# A minibinder on the surface of an ABC transporter family protein

The surface covered by this 63-residue minibinder mixes short helices, loops and part of a strand, with aliphatic side chains lying among charged ones. It belongs to an ABC transporter family protein from Pseudonocardiaceae, and the sequence may represent a single domain.

Target: MSLRLPTDSITVLLGPSVPRRRLMNRLDDATGRCGSGHDAAVVRLRAREADPVGDRLAAVAAARGGDTAMVLVDRLTDGLDAHDRGTVLAALRDLATGGVAVLVDDIDPVAALAVADRALRVDRNGEVAWEELLYLAS

Starting binder: NSAKALLKKLYKEASPDYSEQQKLWFMESDADRELEKTEDPKEKKIIEEAIAEIEKQLEELKQ

Computed backbone of the complex, before any changes:
């Protein structure tokens, strides 16, 4: 089953870690990066715990533009304190424009959902479902 | 039991400003990270039981 993420939107990925990893890898592979290594249709952003916050912000800024259709934000805030995490997550909003879909797997899902539009849950079998954001119902 | 003790600890660590759904998301994320670090099968089972209960409570919120 192919997954179609909403464009101009930030989606946070929830669920068990192994299925989340598999989904991220599938989206990275399935959108044309496998075997080519040069197509900018999918950009995967990932950080090591020691990477400075400035480098992470620069990577976010660099992901904007070109032929990008999807940005996979893969544990980009690992190792950051709450303030710097919020800063990096807020910067993701600049990516979700011009027909771009952003998918986020973050160490802090509550912080990620504060800047996101929706959540997608993957279950143990790899099946996906939209998670209703109850705290936004009014 | 041990899974209930873990749930109580995780709930206490969540921000008091979180909604119940946000607390459960935080708890699931934190428990999943502990599961990744854990090698002892008995301890893994306790964490897995806690995660299953968190997911059950997430579903109950959607009634």
């Amino acid at each position: 089953m192919s997954l179609r993420l909403p464009t101009d939107s930030i989606t946070v990925l929830l669920g068990p870690s192994v299925p989340r990893r598999r989904l991220m890898n599938r989206l990275d592979d399935a959108t044309g990066r496998c075997g080519s290594g040069h197509d900018a249709a999918v950009v995967r952003l990932r950080a090591r715990e020691a990477d400075p916050v400035g480098d992470r912000l620069a990577a976010v800024a660099a992901a904007r533009g070109g032929d990008t259709a999807m940005v996979l934000v893969d544990r980009l805030t690992d190792g950051l304190d709450a303030h710097d995490r919020g800063t990096v997550l807020a910067a993701l909003r600049d990516l979700a424009t011009g027909g771009v879909a952003v998918l986020v797997d973050d160490i802090d899902p509550v912080a990620a959902l504060a800047v996101a539009d929706r959540a997608l849950r993957v279950d143990r079998n790899g099946e996906v479902a939209w998670e209703e954001l109850l705290y936004l119902a009014s | 039991n041990s899974a209930k003790a873990l749930l109580k600890k995780l709930y206490k660590e969540a921000s008091p400003d979180y909604s119940e759904q946000q607390k459960l998301w935080f708890m699931e994320s934190d428990a999943d990270r502990e599961l990744e670090k854990t090698e002892d099968p008995k301890e893994k089972k306790i964490i897995e039981e806690a995660i299953a209960e968190i997911e059950k409570q997430l579903e109950e919120l959607k009634q």

All structures and binding changes here were computed, and none was measured. Each step mutated the reference, meaning the best design up to that point.

## The second helix and its neighbors

Step 1 introduced S19I/D32H/K62M. Binder Ser19 had grazed target Tyr135, Asp32 had hydrogen-bonded to target Ser17 and paired with Arg20, and Lys62 had paired with target Glu131. The variant was dropped, with far weaker predicted binding. It could not be placed reliably on the target. Removing the salt-bridging charges may have contributed, but no mutation was isolated.

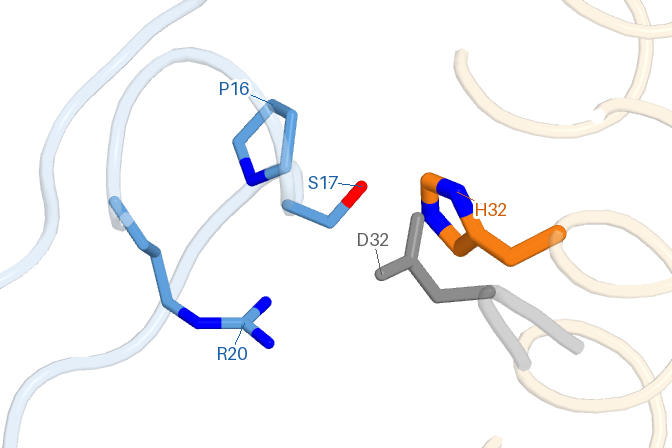
D32H, overlaid on the earlier pose near target Pro16, Ser17 and Arg20, with the old side chain gray, the new one orange and target residues blue. Each close-up shows one of several predicted models, with close polar atoms joined by dashes; the text counts only contacts that most of the models share.

Step 2 made D30F/R33D/T38A. Of these binder residues, only Arg33 had touched the target steadily, at Ile107. With these mutations, the binder was predicted to bind much more tightly and became the reference. Phe30 lay against target Ile107 and Asp108, while Asp33 kept the Ile107 contact and formed a salt bridge with Arg75, despite nearby Glu49. Ala38 made no lasting contact.

The pose shifted: binder Tyr18 and Phe26 engaged target Asp108 and Trp25 reached Val110, while Gln21 and Trp25 lost their hydrogen bonds to the target. Added nonpolar contact and better charge pairing plausibly shared the credit.

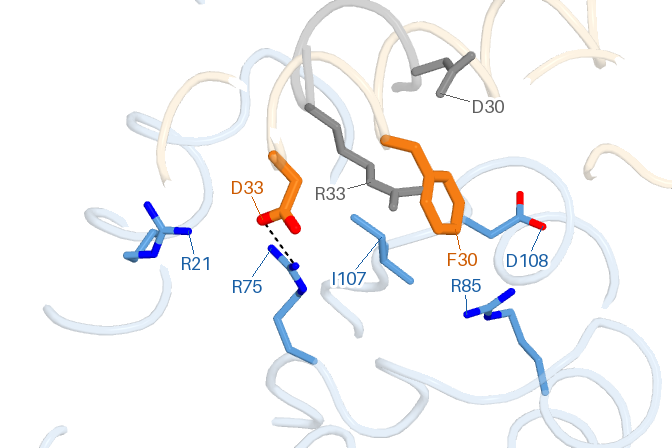
R33D and D30F near target Arg75, Ile107 and Asp108.

Step 3 made Q21Y/A52E, in the binder's second and third helices, where neither residue had a steady target contact. Bearing these substitutions, the binder bound more strongly in the model, and both were kept. Neither new side chain engaged the target, although binder Trp25 gained contact with target Pro109 and Glu36 a hydrogen bond to Ser17. The effect may have been indirect.

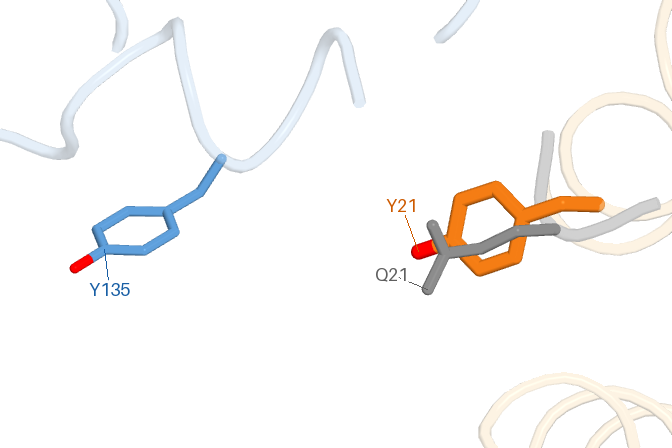
Q21Y near target Tyr135.

## The face against target Ile107 and Asp108

Step 4, F26G, removed a binder ring that had rested on target Asp108. The variant behaved as a severely compromised binder in the prediction. No dependable pose emerged. Glycine offers no side chain for packing and tends to destabilize helices, and either could explain the loss.

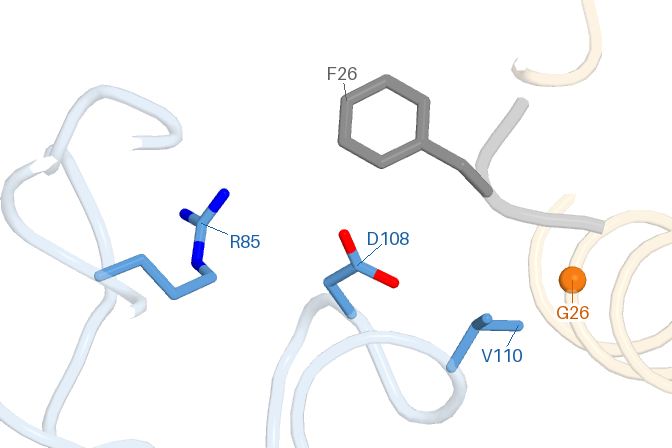
F26G near target Arg85, Asp108 and Val110.

Step 5, F26N/K37H, replaced the same ring along with binder Lys37, which had paired with target Glu49 while lying near the like-charged Arg75. The variant was set aside, its computed binding much weaker. Asn26 hydrogen-bonded to target Asp108, but binder Phe30 lost contact with that residue, and His37 had no steady partner. Together with step 4, this suggested that position 26 needed bulk more than a hydrogen bond.

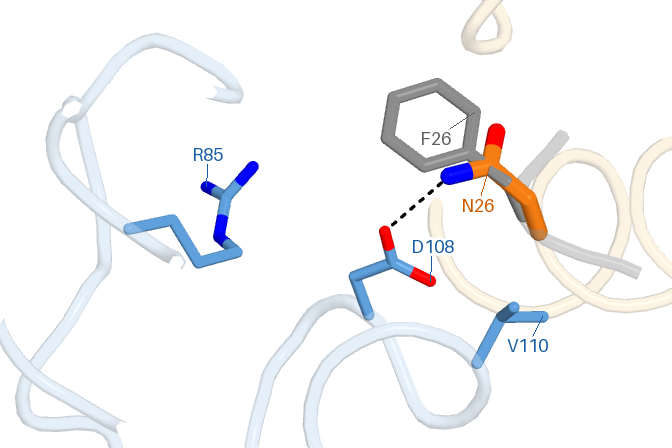
F26N near target Arg85, Asp108 and Val110.

Step 6 made F30N/D32S. Binder Phe30 had covered target Ile107 and Asp108, whereas Asp32 only brushed Pro16 and Ser17. With this pair, predicted binding was far weaker. The model found no convincing placement. Loss of the ring was the likelier cause, given its closer contact, but the mutations were not separated.

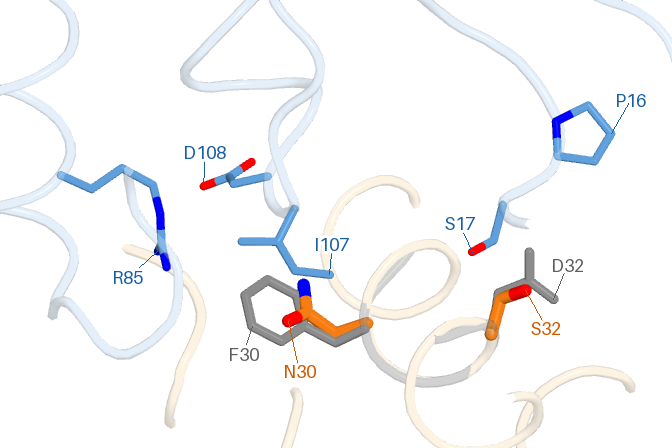
F30N and D32S, overlaid on the earlier pose near target Pro16, Ser17, Ile107 and Asp108.

## The first helix and the end of the second

Step 7, K12E, reversed a charge in the binder's first helix, at a residue without steady target contact. Bearing this substitution, the binder had essentially unchanged predicted strength, and the reference stood. Glu12 also stayed clear of the target, which probably explained the indifference.

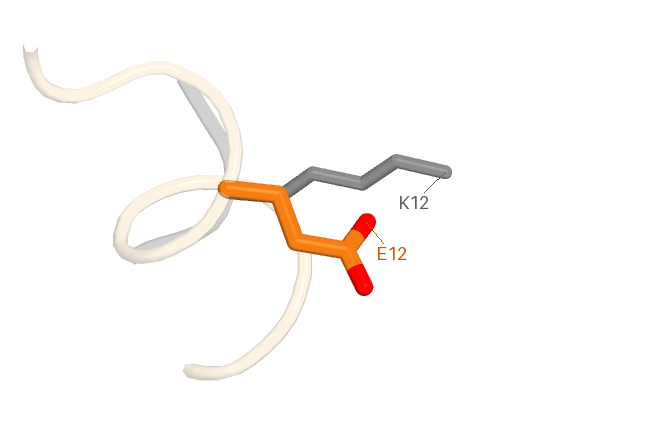
K12E, with no target residue close enough to be drawn.

Step 8 made E36S. Binder Glu36 had hydrogen-bonded to target Ser17, lain against Val18 and formed a salt bridge with Arg21. The variant behaved as an improved binder in the model and became the reference. Ser36 hydrogen-bonded to target Arg21, and binder Asp33 took up a hydrogen bond to Ser17, while Lys37 lost its pairing with target Glu49. The shorter side chain may have let the helix settle better, outweighing the lost salt bridges.

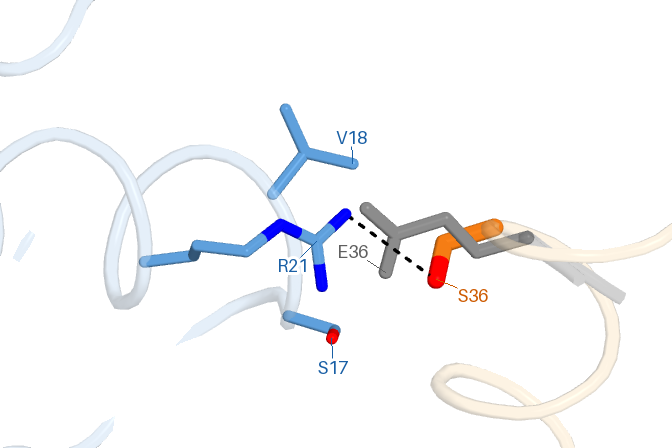
E36S near target Ser17, Val18 and Arg21.

## The binder loop and helix across target Val110

Step 9 made Y18M/Y21K/W25R. Binder Tyr18, in the loop, had lain against target Asp108 and Val110 and hydrogen-bonded to Asp108 and the Ala111 backbone. Tyr21 had grazed target Leu136, and Trp25 had covered Leu14, Pro109, Val110, Leu113 and Leu136. The variant was discarded, with much poorer predicted binding. Its position on the target was uncertain. Arginine would suit that nonpolar patch poorly, although Tyr18 was lost too.

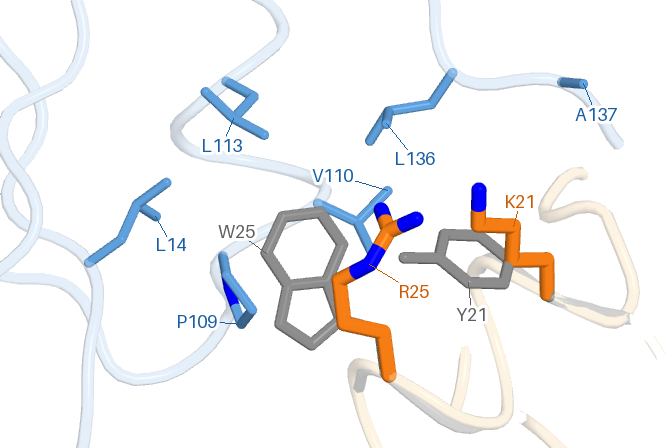
W25R and Y21K, overlaid on the earlier pose near target Leu14, Pro109, Val110, Leu113 and Leu136.

Step 10, Y18H, changed only the binder tyrosine that spanned target Asp108, Val110 and Ala111. With this mutation, the binder was expected to bind far less tightly. His18 still touched Val110 but lost the hydrogen bonds, and binder Lys37 came near the like-charged target Arg75. The smaller ring probably lacked the reach of tyrosine's hydroxyl.

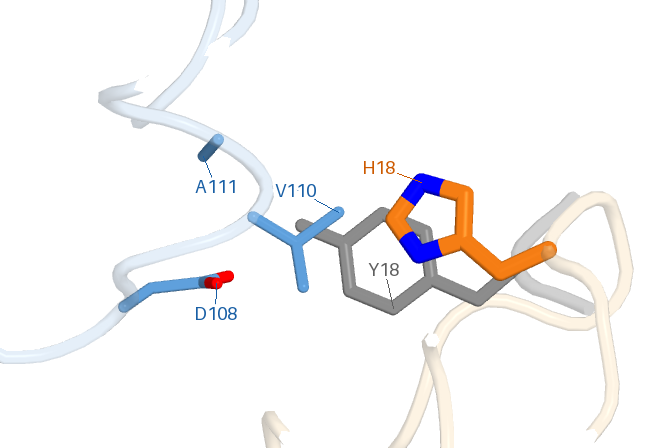
Y18H near target Asp108, Val110 and Ala111.

Step 11, Y18H/Q22I/W25I, replaced binder Tyr18 together with Gln22, which had touched target Val110, and Trp25, which had covered the nonpolar patch. Bearing these substitutions, the binder bound much less strongly in the model. In a different pose, His18 scarcely reached target Val110, Ile22 lay against it, and Ile25 retained only Leu14, Pro109 and Leu113. The isoleucines did not rescue Y18H, but their own effects remained unknown.

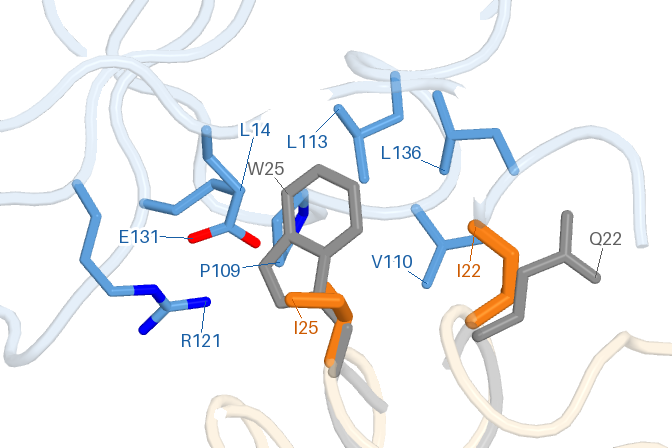
W25I and Q22I near target Leu14, Pro109, Val110 and Leu113, with the old binder overlaid on the new pose.

## The span from target Ala111 to Ser17

Step 12 made Y18D/F30M/D33E. Besides binder Tyr18, this changed Phe30, on target Ile107 and Asp108, and Asp33, which engaged Ser17, Arg75 and Ile107. The variant behaved as a greatly weakened binder in the calculation. No reliable arrangement was found. Asp18 might have repelled target Asp108, though any of the mutations could have contributed.

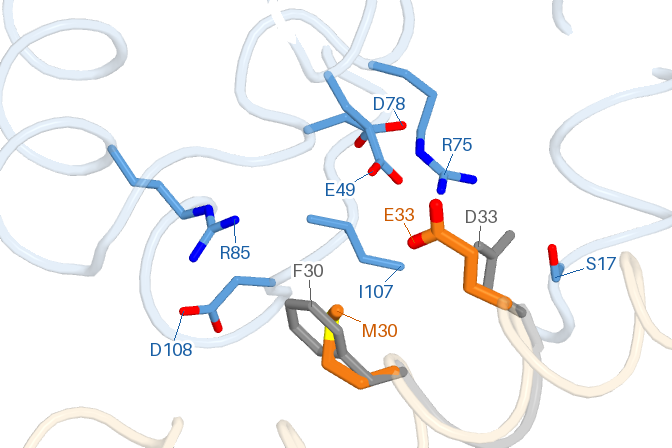
D33E and F30M, overlaid on the earlier pose near target Ser17, Arg75, Ile107 and Asp108.

Step 13 made F26Y/D32E/D33M. Binder Phe26 had contacted target Asp108, Asp32 had hydrogen-bonded to the Ser17 backbone, and Asp33 had linked Ser17 and Arg75. The variant was dropped, with predicted binding sharply reduced. Its pose was unresolved. Methionine could not preserve Asp33's salt bridge, but the more conservative mutations may also have mattered.

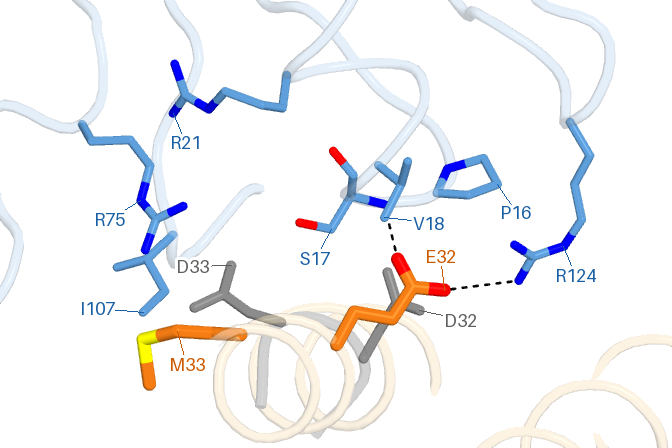
D33M and D32E near target Ser17, Arg75 and Ile107.

Step 14, Y18M/S19T, altered the binder loop, where Tyr18 had bonded to target Asp108 and Ala111 and Ser19 had brushed Ser138. With these mutations, computed binding was far weaker. Met18 kept only target Val110, and Thr19 settled against Ser138. As the pose shifted, binder Ser29 bonded to target Arg20, and Trp25 left Pro109, Val110 and Leu113 for Gly15 and Arg121. Tyr18 may therefore have helped hold the helix in register.

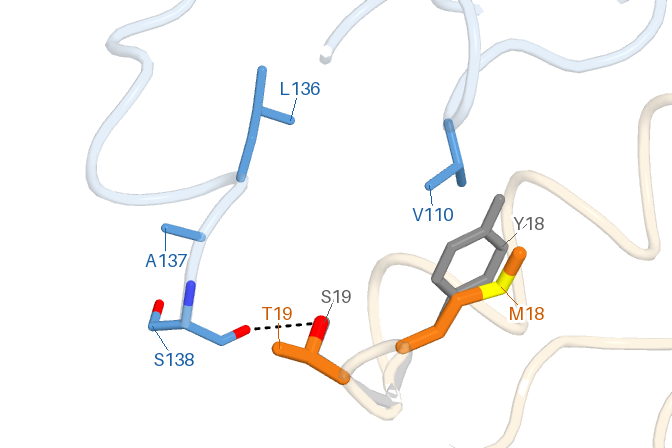
Y18M and S19T near target Val110, Leu136 and Ser138, with the old binder overlaid on the new pose.

Step 15, Y18K, put a positive charge in place of the binder tyrosine beside target Asp108. Bearing this substitution, the binder was predicted to bind much less strongly. Lys18 formed a salt bridge with Asp108 and touched Val110, but missed the Ala111 backbone. Charge pairing apparently could not replace a rigid ring with a well-placed hydroxyl.

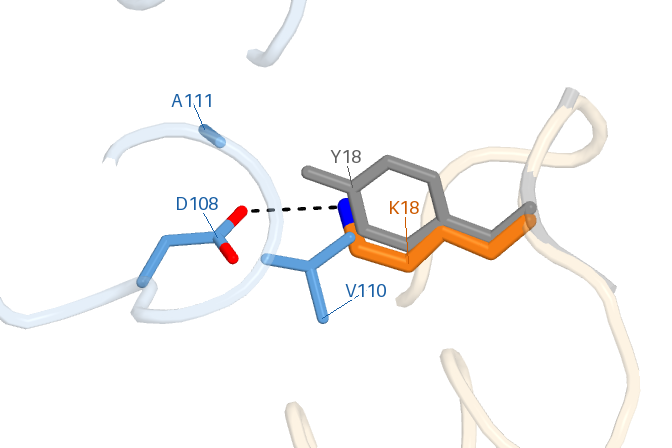
Y18K near target Asp108, Val110 and Ala111.

Step 16, Y18M/D33L, replaced the binder residues that had bonded to target Asp108 and Ala111 at one end and to Ser17 and Arg75 at the other. The variant behaved as a far poorer binder in the model. It had no trustworthy pose, perhaps because nonpolar side chains could sustain neither set of bonds.

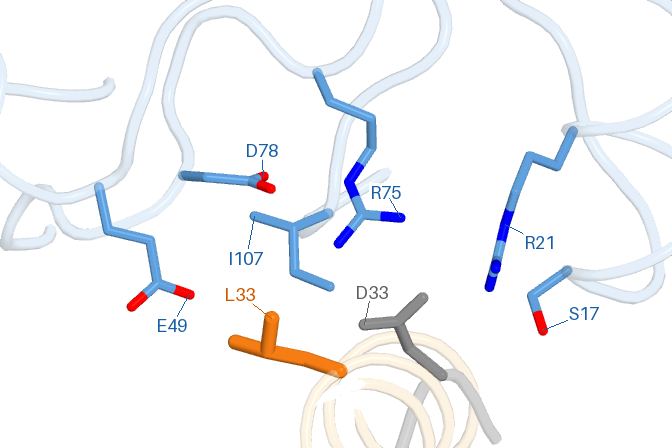
D33L near target Ser17, Arg75 and Ile107.

Step 17, Y18W/S29H/F30Y, changed binder Tyr18, Phe30 on target Ile107 and Asp108, and Ser29, which had touched target Pro109 and hydrogen-bonded to the Ile107 backbone. The variant was rejected, its predicted binding much weaker. Trp18 retained only target Val110 and Tyr30 had no steady contact, while His29 touched Leu14, Arg20 and Pro109 and bonded to the Gly15 backbone. In the shifted pose, binder Trp25 left target Pro109 and Val110, and Phe26 left Asp108. The larger side chains may have crowded the helix out of position.

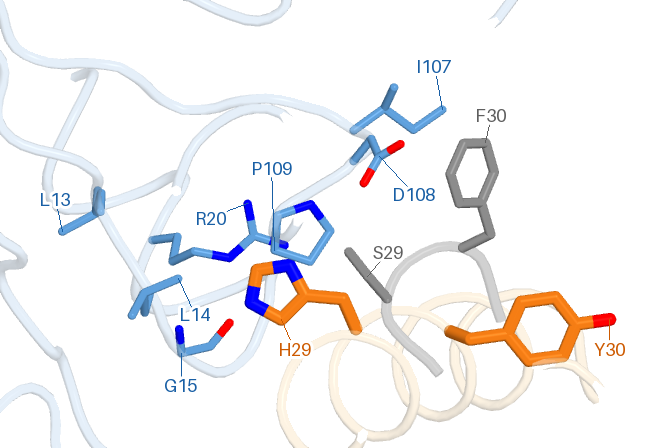
S29H and F30Y near target Leu14, Gly15, Arg20, Ile107 and Pro109.

## The whole interface

The best design came from step 8 and carried Q21Y/D30F/R33D/E36S/T38A/A52E. Its interface was modelled confidently, and its predicted binding far exceeded that of the starting binder.

Final binder: NSAKALLKKLYKEASPDYSEYQKLWFMESFADDELSKAEDPKEKKIIEEAIEEIEKQLEELKQ

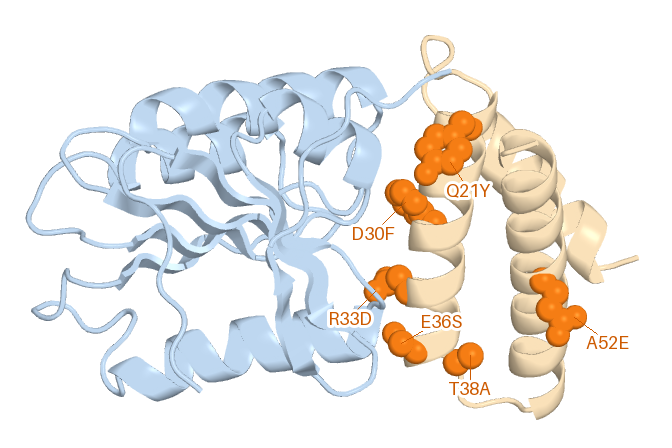
The final complex, with the target pale blue, the binder pale orange and side chains that differ from the start as orange spheres.

The predictions favored a binder with aromatic rings along target residues 107 to 113. Binder Tyr18 supplied both packing and hydrogen bonds, and Phe26 added bulk against target Asp108; single mutations supported both. Trp25 covered the nonpolar patch and Phe30 lay over target Ile107, although neither was tested alone. Binder Gln22 touched target Val110, and the small Ser29 fitted against the Ile107 backbone.

At the polar end, the predictions favored short binder side chains: Asp32 and Asp33 toward target Ser17, Asp33 also toward Arg75, and Ser36 toward Arg21. They argued against replacing Tyr18, shrinking Phe26 and, less directly, removing the other rings or the charge at position 33. They also warned against trading a well-seated aromatic ring for a new salt bridge or hydrogen bond.